# Tuning a minibinder against a SnoaL-like protein

The target was a SnoaL-like domain-containing protein from Bacteroidota.

Target sequence: MAEPFRQYNLKSSIMKDQTKLPATISELVAAQNNYNSTAFAALFTDDAVVHDEGKQHTGIPAIRRWNEAANEKYRTKLETVHFSGDEHEGVLQVLVSGNFDGSPIRLHYNFTFEDSKIKTLKIS

Starting minibinder: NDGELLPAEEYEEERQQIGVRYFFLIRPVDSNSGGLSDAEVERRVAALERQMREELARLYARLLPGQ

This is the structural model for those sequences.
């Protein structure tokens, strides 16, 4: 079973329904693509932290301001590529386009969840 | 070769990886948490963008010669 079909078929039975997005993630992508920073931030817990390349944005007001500033500069849109995870944590691979040189790029949004809200987000 | 990337596919893969690297180099400067003037921020971002464009040009020449 070295051929891609046979090898990957055995493993694919373990990889459950990866194409299904949690509602919270679907709403996050929609809020980002509509540049709705209030709706974006509302998907996070009160004590949530966004880790963005050496900086931390803690709590809903800070996350909203972070998203507003990023939207003003970059006008980022997300296209979902792949999601893997469960009710507690997950990784969303996104194709990210915007007003920046090198666009588009593939990034990973790494989540943890609490009560169907985002507790942490790390972008890598 | 089903597992081997064509030169254009290899170019696109490496291009986006270069884009990711510069995305993470540029954003801390562009956020200006260090209190630089607007002109200094613009200068530093432009320098990084030029570096990225130079890397992309070298990549293009290597993988897609004659294009």
């Amino acid at each position: 079973m070295a051929e891609p079909f046979r090898q990957y078929n055995l493993k694919s039975s373990i990889m459950k329904d990866q194409t299904k997005l949690p509602a919270t993630i679907s709403e996050l992508v929609a809020a980002q693509n509509n540049y709705n920073s209030t709706a974006f931030a509302a998907l996070f817990t009160d004590d949530a932290v966004v880790h963005d390349e050496g900086k931390q944005h803690t709590g809903i007001p800070a996350i909203r301001r972070w998203n507003e500033a990023a939207n003003e500069k970059y006008r980022t849109k997300l296209e979902t590529v792949h999601f893997s995870g469960d009710e507690h944590e997950g990784v969303l691979q996104v194709l990210v386009s915007g007003n920046f040189d090198g666009s588009p790029i593939r990034l990973h949004y790494n989540f943890t969840f609490e009560d169907s809200k985002i507790k942490t987000l790390k972008i890598s | 070769n089903d597992g081997e990337l064509l030169p254009a596919e290899e170019y696109e893969e490496e291009r986006q990886q270069i884009g990711v690297r510069y995305f993470f180099l540029i954003r801390p400067v562009d956020s200006n948490s260090g209190g630089l003037s607007d002109a200094e921020v613009e200068r530093r971002v432009a320098a990084l963008e030029r570096q990225m464009r130079e890397e992309l040009a070298r990549l293009y020449a290597r993988l897609l010669p004659g294009q």

All structures here were computed, so every effect on binding is a prediction rather than a measurement.

## The helical face and its edges

The first mutant was R15S/V20I/S33E/M52R. On binder helix 1, Arg15 had hydrogen-bonded to the target backbone at Gly102 and Pro104, and Val20 had rested against target Ile105 and Leu107. Ser33, in the binder's loop, had grazed target Lys55, while Met52 on helix 2 had covered target Asp101 and Gly102. The predicted effect on binding was strongly negative. The mutant could not be placed reliably on the target. Serine may have been too short to replace arginine, but no change was tested alone.

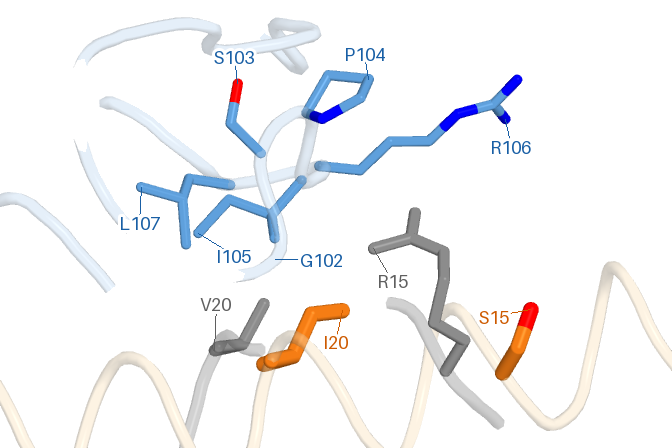
V20I and R15S near target Gly102 to Leu107, with old side chains gray, new ones orange and target residues blue. Throughout, dashed lines are the polar contacts of just the one model drawn; the description keeps to bonds found in a majority of the models.

P28K/E49D changed a helix 1 proline that had brushed target Glu53 and a helix 2 glutamate that had lain against the like-charged target Asp101. Following these changes, the complex showed about the same predicted binding, so the starting design remained the parent. Lys28 settled against target Glu53, and binder Ser31 gained hydrogen bonds to target Asp52 and Lys55, but binder Glu13 lost its salt bridge to target Arg106. These shifts may have cancelled, and Asp49 still left two negative charges together.

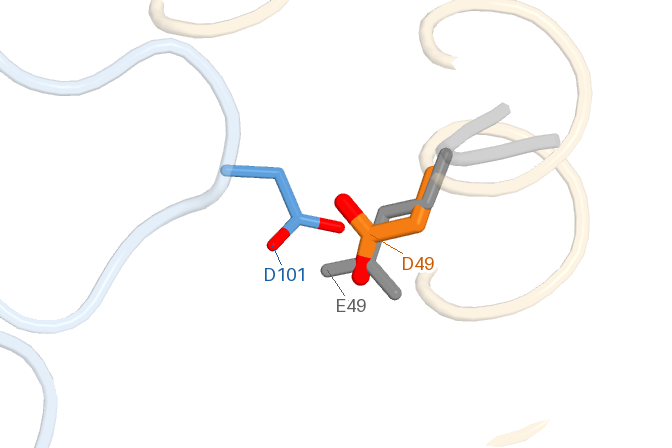
E49D beside target Asp101.

In Q16R/F24L, the original Gln16 had leaned on target Arg106 and hydrogen-bonded to its backbone, while Phe24 had touched target Leu107, Ile123 and Ser124. In the prediction, this looked like a far worse binder than the parent. No dependable complex emerged. Arginine may have been repelled by target Arg106, and leucine may have covered too little of the aromatic ring's patch.

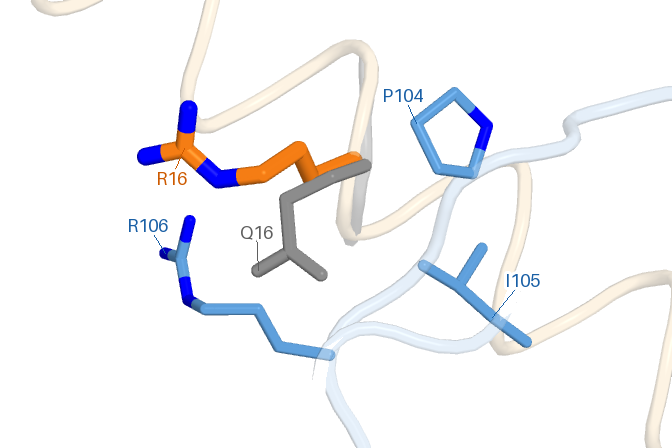
Q16R laid onto the parent's pose, near target Pro104, Ile105 and Arg106.

R15H/V20N/F24R/E49M replaced the backbone-binding Arg15, the Val20 and Phe24 that shared target Leu107, and the acid beside target Asp101. Against the parent, it lost heavily on predicted affinity and had no trustworthy placement. Polar side chains are costly to strip of water, so putting them against a hydrophobic patch probably contributed.

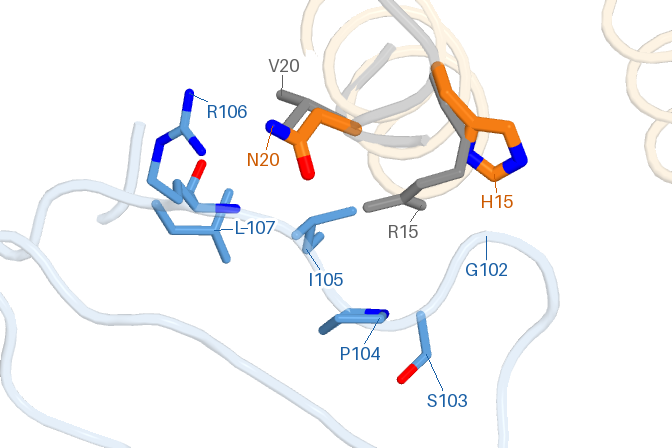
R15H and V20N laid onto the parent's pose, along target Gly102 to Leu107.

E13A/R15K/D30A/R53Q altered Arg15 and the binder's salt bridges from Glu13 to target Arg106, Asp30 to target Lys73, and Arg53 to target Asp101. Asp30 had also hydrogen-bonded to target Lys73 and Tyr74. Relative to the parent, the changes made the modelled interaction much weaker. The binding geometry was uncertain, plausibly because several charge pairs disappeared together.

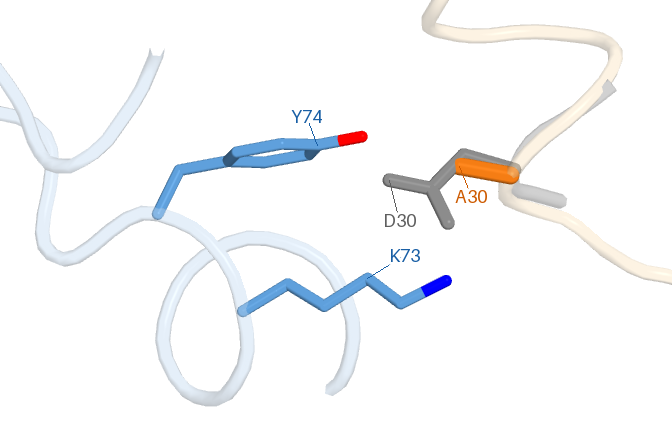
D30A laid onto the parent's pose, beside target Lys73 and Tyr74.

## Around the target strand, Ile105 to Leu107

Q16N/F23Y shortened the amide facing target Arg106 and added a hydroxyl to the helix 1 ring that sat against target Phe100, Ile105 and Leu107. For this pair, predicted binding improved, and the mutant became the parent. Asn16 and Tyr23 kept their predecessors' partners, so the contacts did not explain the gain, and neither change could take sole credit.

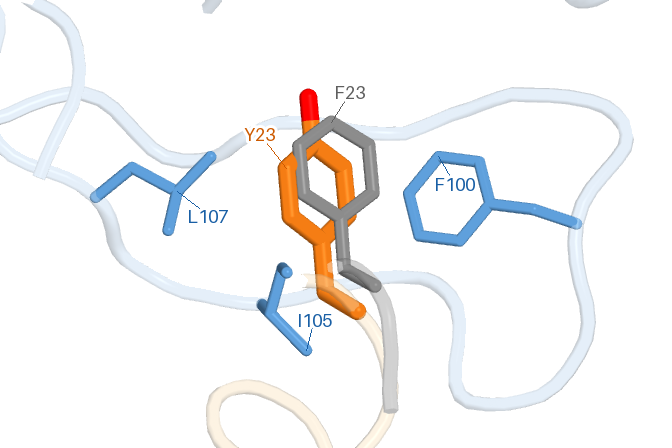
F23Y among target Phe100, Ile105 and Leu107.

R15L/E49P replaced Arg15, now bonded to the target backbone at Pro104, and Glu49, still beside target Asp101. The computed effect on binding was strongly negative, with no reliable bound arrangement. Leucine's side chain cannot donate a hydrogen bond, and proline may have distorted helix 2.

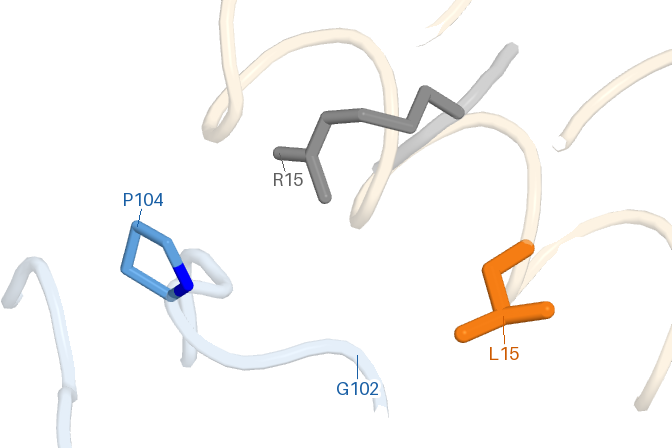
R15L laid onto the parent's pose, near target Gly102 and Pro104.

V20I/E49D enlarged the valine touching target Ile105 and Leu107 and shortened the acid next to target Asp101. Following these changes, the complex showed severely impaired predicted binding. Ile20 kept target Leu107 but lost Ile105, while Asp49 retained the like-charge contact. Because E49D had been tolerated earlier alongside P28K, suspicion fell on V20I: even one extra carbon may have disturbed a close fit.

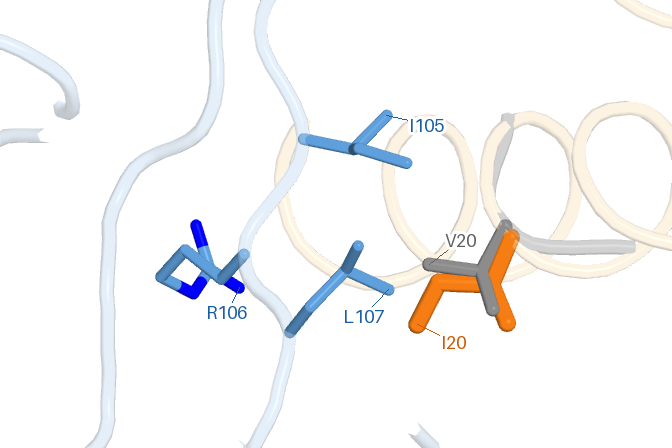
V20I near target Ile105, Arg106 and Leu107, with the parent laid onto the mutant's pose.

Y23K/R53Y exchanged the ring lying on target Phe100, Ile105 and Leu107 and the helix 2 arginine paired with target Asp101. As modelled, it looked like a much poorer binder than the parent, and its position was unresolved. A charge on the hydrophobic patch and the loss of a salt bridge were both plausible causes.

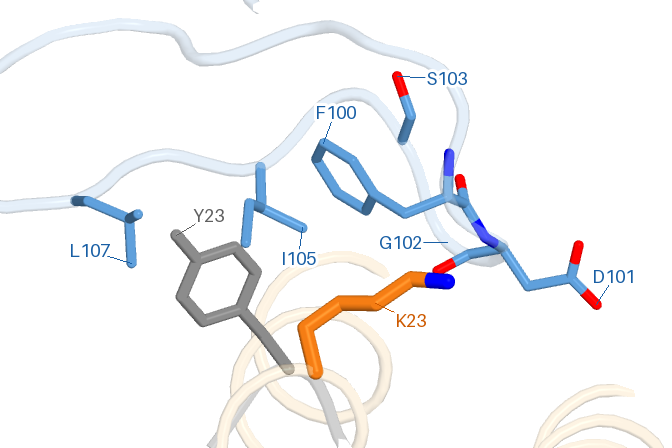
Y23K laid onto the parent's pose, facing target Phe100, Ile105 and Leu107.

## The target's Asp101 loop and neighboring surfaces

D30E/G34M/E49K/R53H changed the aspartate held by target Lys73 and Tyr74, a loop glycine with no lasting target contact, and the glutamate and arginine flanking target Asp101. Against the parent, this mutant won on predicted affinity, and all four changes were carried forward.

Lys49 now formed a salt bridge with target Asp101, and His53 offered that residue a hydrogen bond in place of arginine's salt bridge. Glu30 still touched target Lys73 and bonded to Tyr74, although the salt bridge and backbone hydrogen bond to Lys73 were gone. Met34 found no steady partner. Turning repulsion into attraction at position 49 was the most natural explanation, but that change was never isolated.

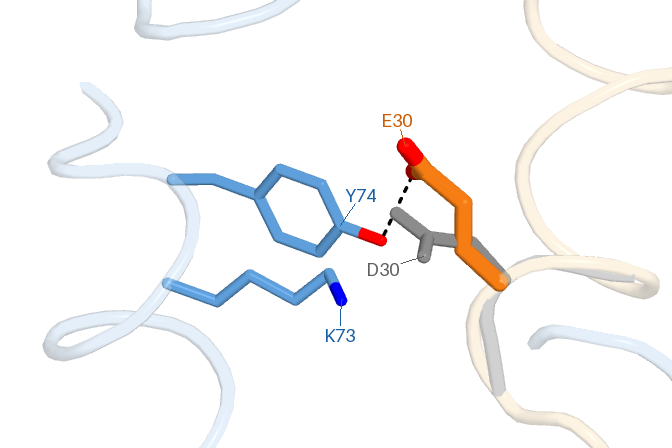
D30E beside target Lys73 and Tyr74.

R15L/V20M replaced the arginine bonded to target Pro104 and the valine spanning target Ile105 and Leu107. Relative to the new parent, it made the predicted interaction weaker. Leu15 lay against target Asn9 instead, and Met20, like isoleucine before it, kept target Leu107 but not Ile105. Either lost contact could have mattered. Since R15L allowed a defined complex here, proline became the likelier culprit in R15L/E49P.

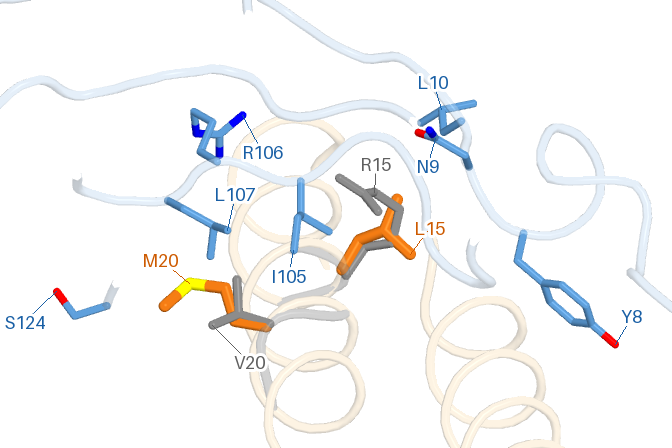
V20M and R15L near target Asn9, Ile105 and Leu107, with the parent laid onto the mutant's pose.

Next came R15A/Y23D/R27G/K49R. Arg15 had bonded to target Pro104, Tyr23 had covered the hydrophobic patch, Arg27 had rested on target Glu53 and Tyr74, and Lys49 had paired with target Asp101. Here, predicted binding worsened sharply, leaving no credible placement. Aspartate probably suited the patch poorly, and glycine may have loosened helix 1.

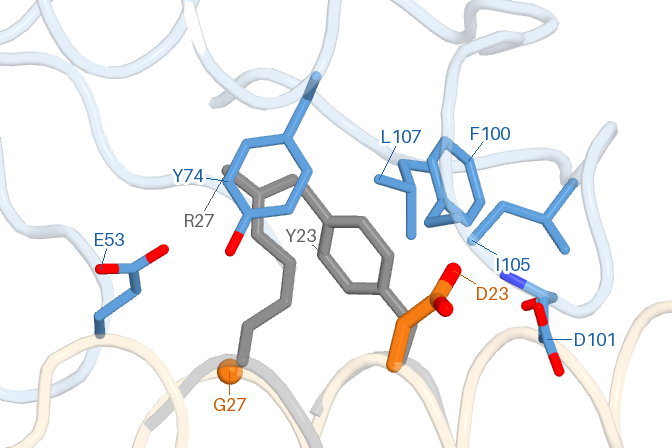
Y23D and R27G laid onto the parent's pose, near target Glu53, Tyr74, Phe100, Ile105 and Leu107.

R15N/G19L/S31K/M52R changed Arg15 again, along with Gly19, which had skimmed target Ile105, Ser31, which had grazed target Glu53 and Lys55, and Met52, which had covered target Asp101 and Gly102. The expected effect on binding was strongly negative. New contacts could not be assigned, but bulkier residues at 19 and 52 may have crowded the target loop.

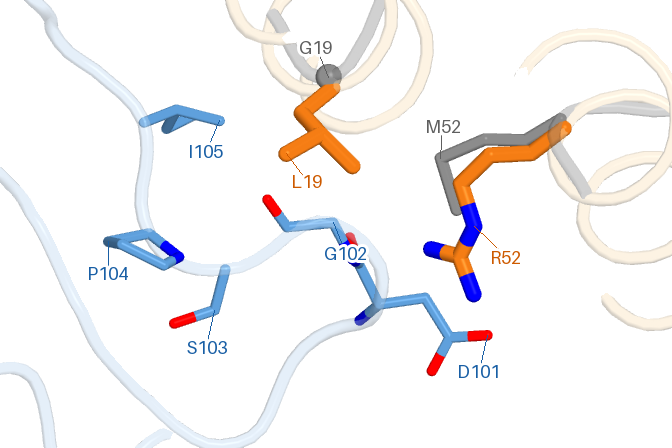
M52R and G19L laid onto the parent's pose, along target Asp101 to Ile105.

## Along binder helix 1

Y23Q/F24P/E30F/H53Y replaced both rings bordering target Leu107, plus the hydrogen-bond partners of target Tyr74 and Asp101. Following these changes, the complex showed greatly impaired predicted binding and no dependable geometry. Losing the aromatic surface while inserting a proline into helix 1 was a likely cause.

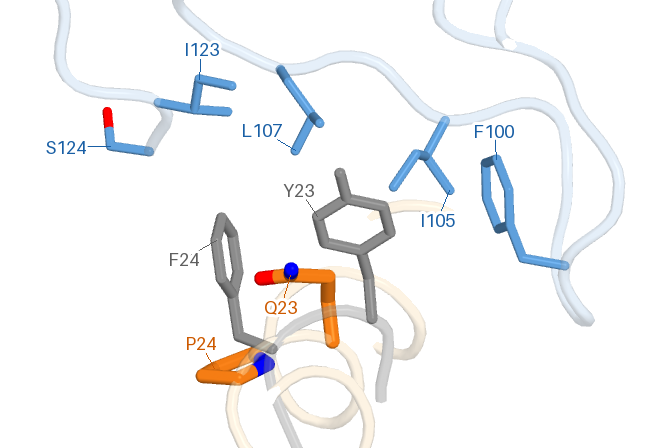
Y23Q and F24P laid onto the parent's pose, facing target Phe100, Ile105, Leu107, Ile123 and Ser124.

G19A/A47E altered the glycine near target Ile105 and a helix 2 alanine with no persistent target contact. In the prediction, it looked neither better nor worse than the parent, which was retained. Ala19 met target Gly102, binder Glu12 gained a salt bridge to target Arg106, and Glu47 found no regular partner. There was apparently room for a methyl group at 19, though the added contacts brought no clear benefit.

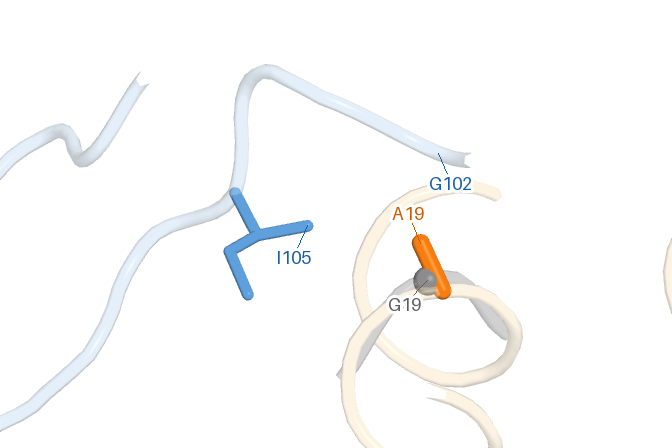
G19A near target Gly102 and Ile105.

Y23F/R27P restored phenylalanine against target Phe100, Ile105 and Leu107 and replaced the arginine lying on target Glu53 and Tyr74. Against the parent, it lost on predicted affinity. Phe23 kept the ring's contacts, whereas Pro27 touched only target Tyr74. Salt bridges from binder Glu12 to target Arg106 and binder Glu30 to target Lys73 did not compensate. The missing Glu53 contact or helix strain may have been responsible, though the lost hydroxyl could also have mattered.

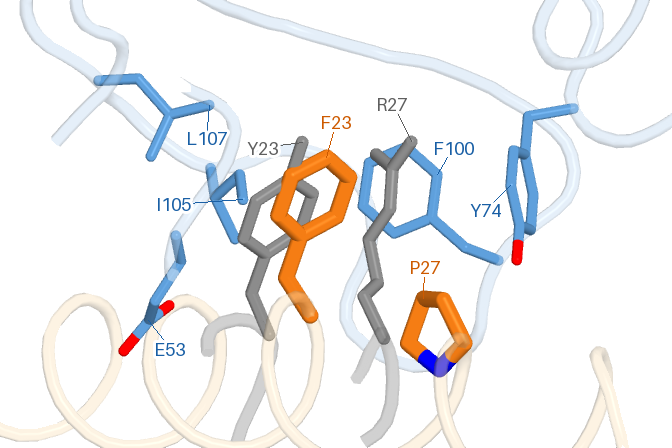
Y23F and R27P near target Glu53, Tyr74, Phe100, Ile105 and Leu107.

In E12S/V20D/R27K/E30Q, Glu12 had lacked a steady partner, Val20 had touched target Ile105 and Leu107, and Arg27 and Glu30 had both met target Tyr74. Relative to the parent, the changes made the computed interaction far weaker. No reliable complex was found, most plausibly because aspartate brought a charge against the hydrophobic side chains of the target strand.

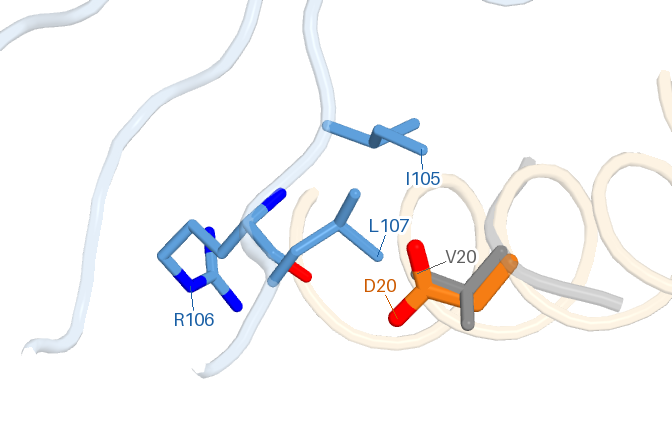
V20D laid onto the parent's pose, beside target Ile105, Arg106 and Leu107.

## The interface as a whole

The best design carried Q16N/F23Y/D30E/G34M/E49K/R53H. It was predicted to bind far better than the starting design, and its interface was modelled with confidence.

Final sequence: NDGELLPAEEYEEERNQIGVRYYFLIRPVESNSMGLSDAEVERRVAALKRQMHEELARLYARLLPGQ

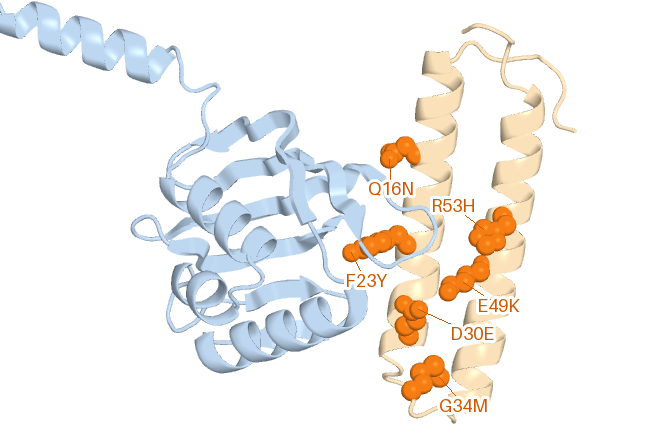
The final complex, with the target pale blue, the binder pale orange and side chains that differ from the start as orange spheres.

The predictions favored a hydrophobic center on binder helix 1: a compact Val20 against target Ile105 and Leu107, an aromatic ring at 23 reaching target Phe100, and Phe24 extending to target Ile123 and Ser124. Around it, the favored design used Arg15 and Asn16 to hydrogen-bond to the target backbone, Glu13 to pair with target Arg106, and Arg27 and Glu30 to meet target Tyr74. On helix 2, it surrounded target Asp101 with a positive Lys49, a packing Met52 and a hydrogen-bonding His53.

Since every mutant combined changes, these preferences remained inferences. The predictions argued against larger or polar residues at 20, giving up the rings at 23 and 24, replacing Arg15, adding much bulk at 19, leaving an acid facing target Asp101, and introducing prolines into the contacting helices.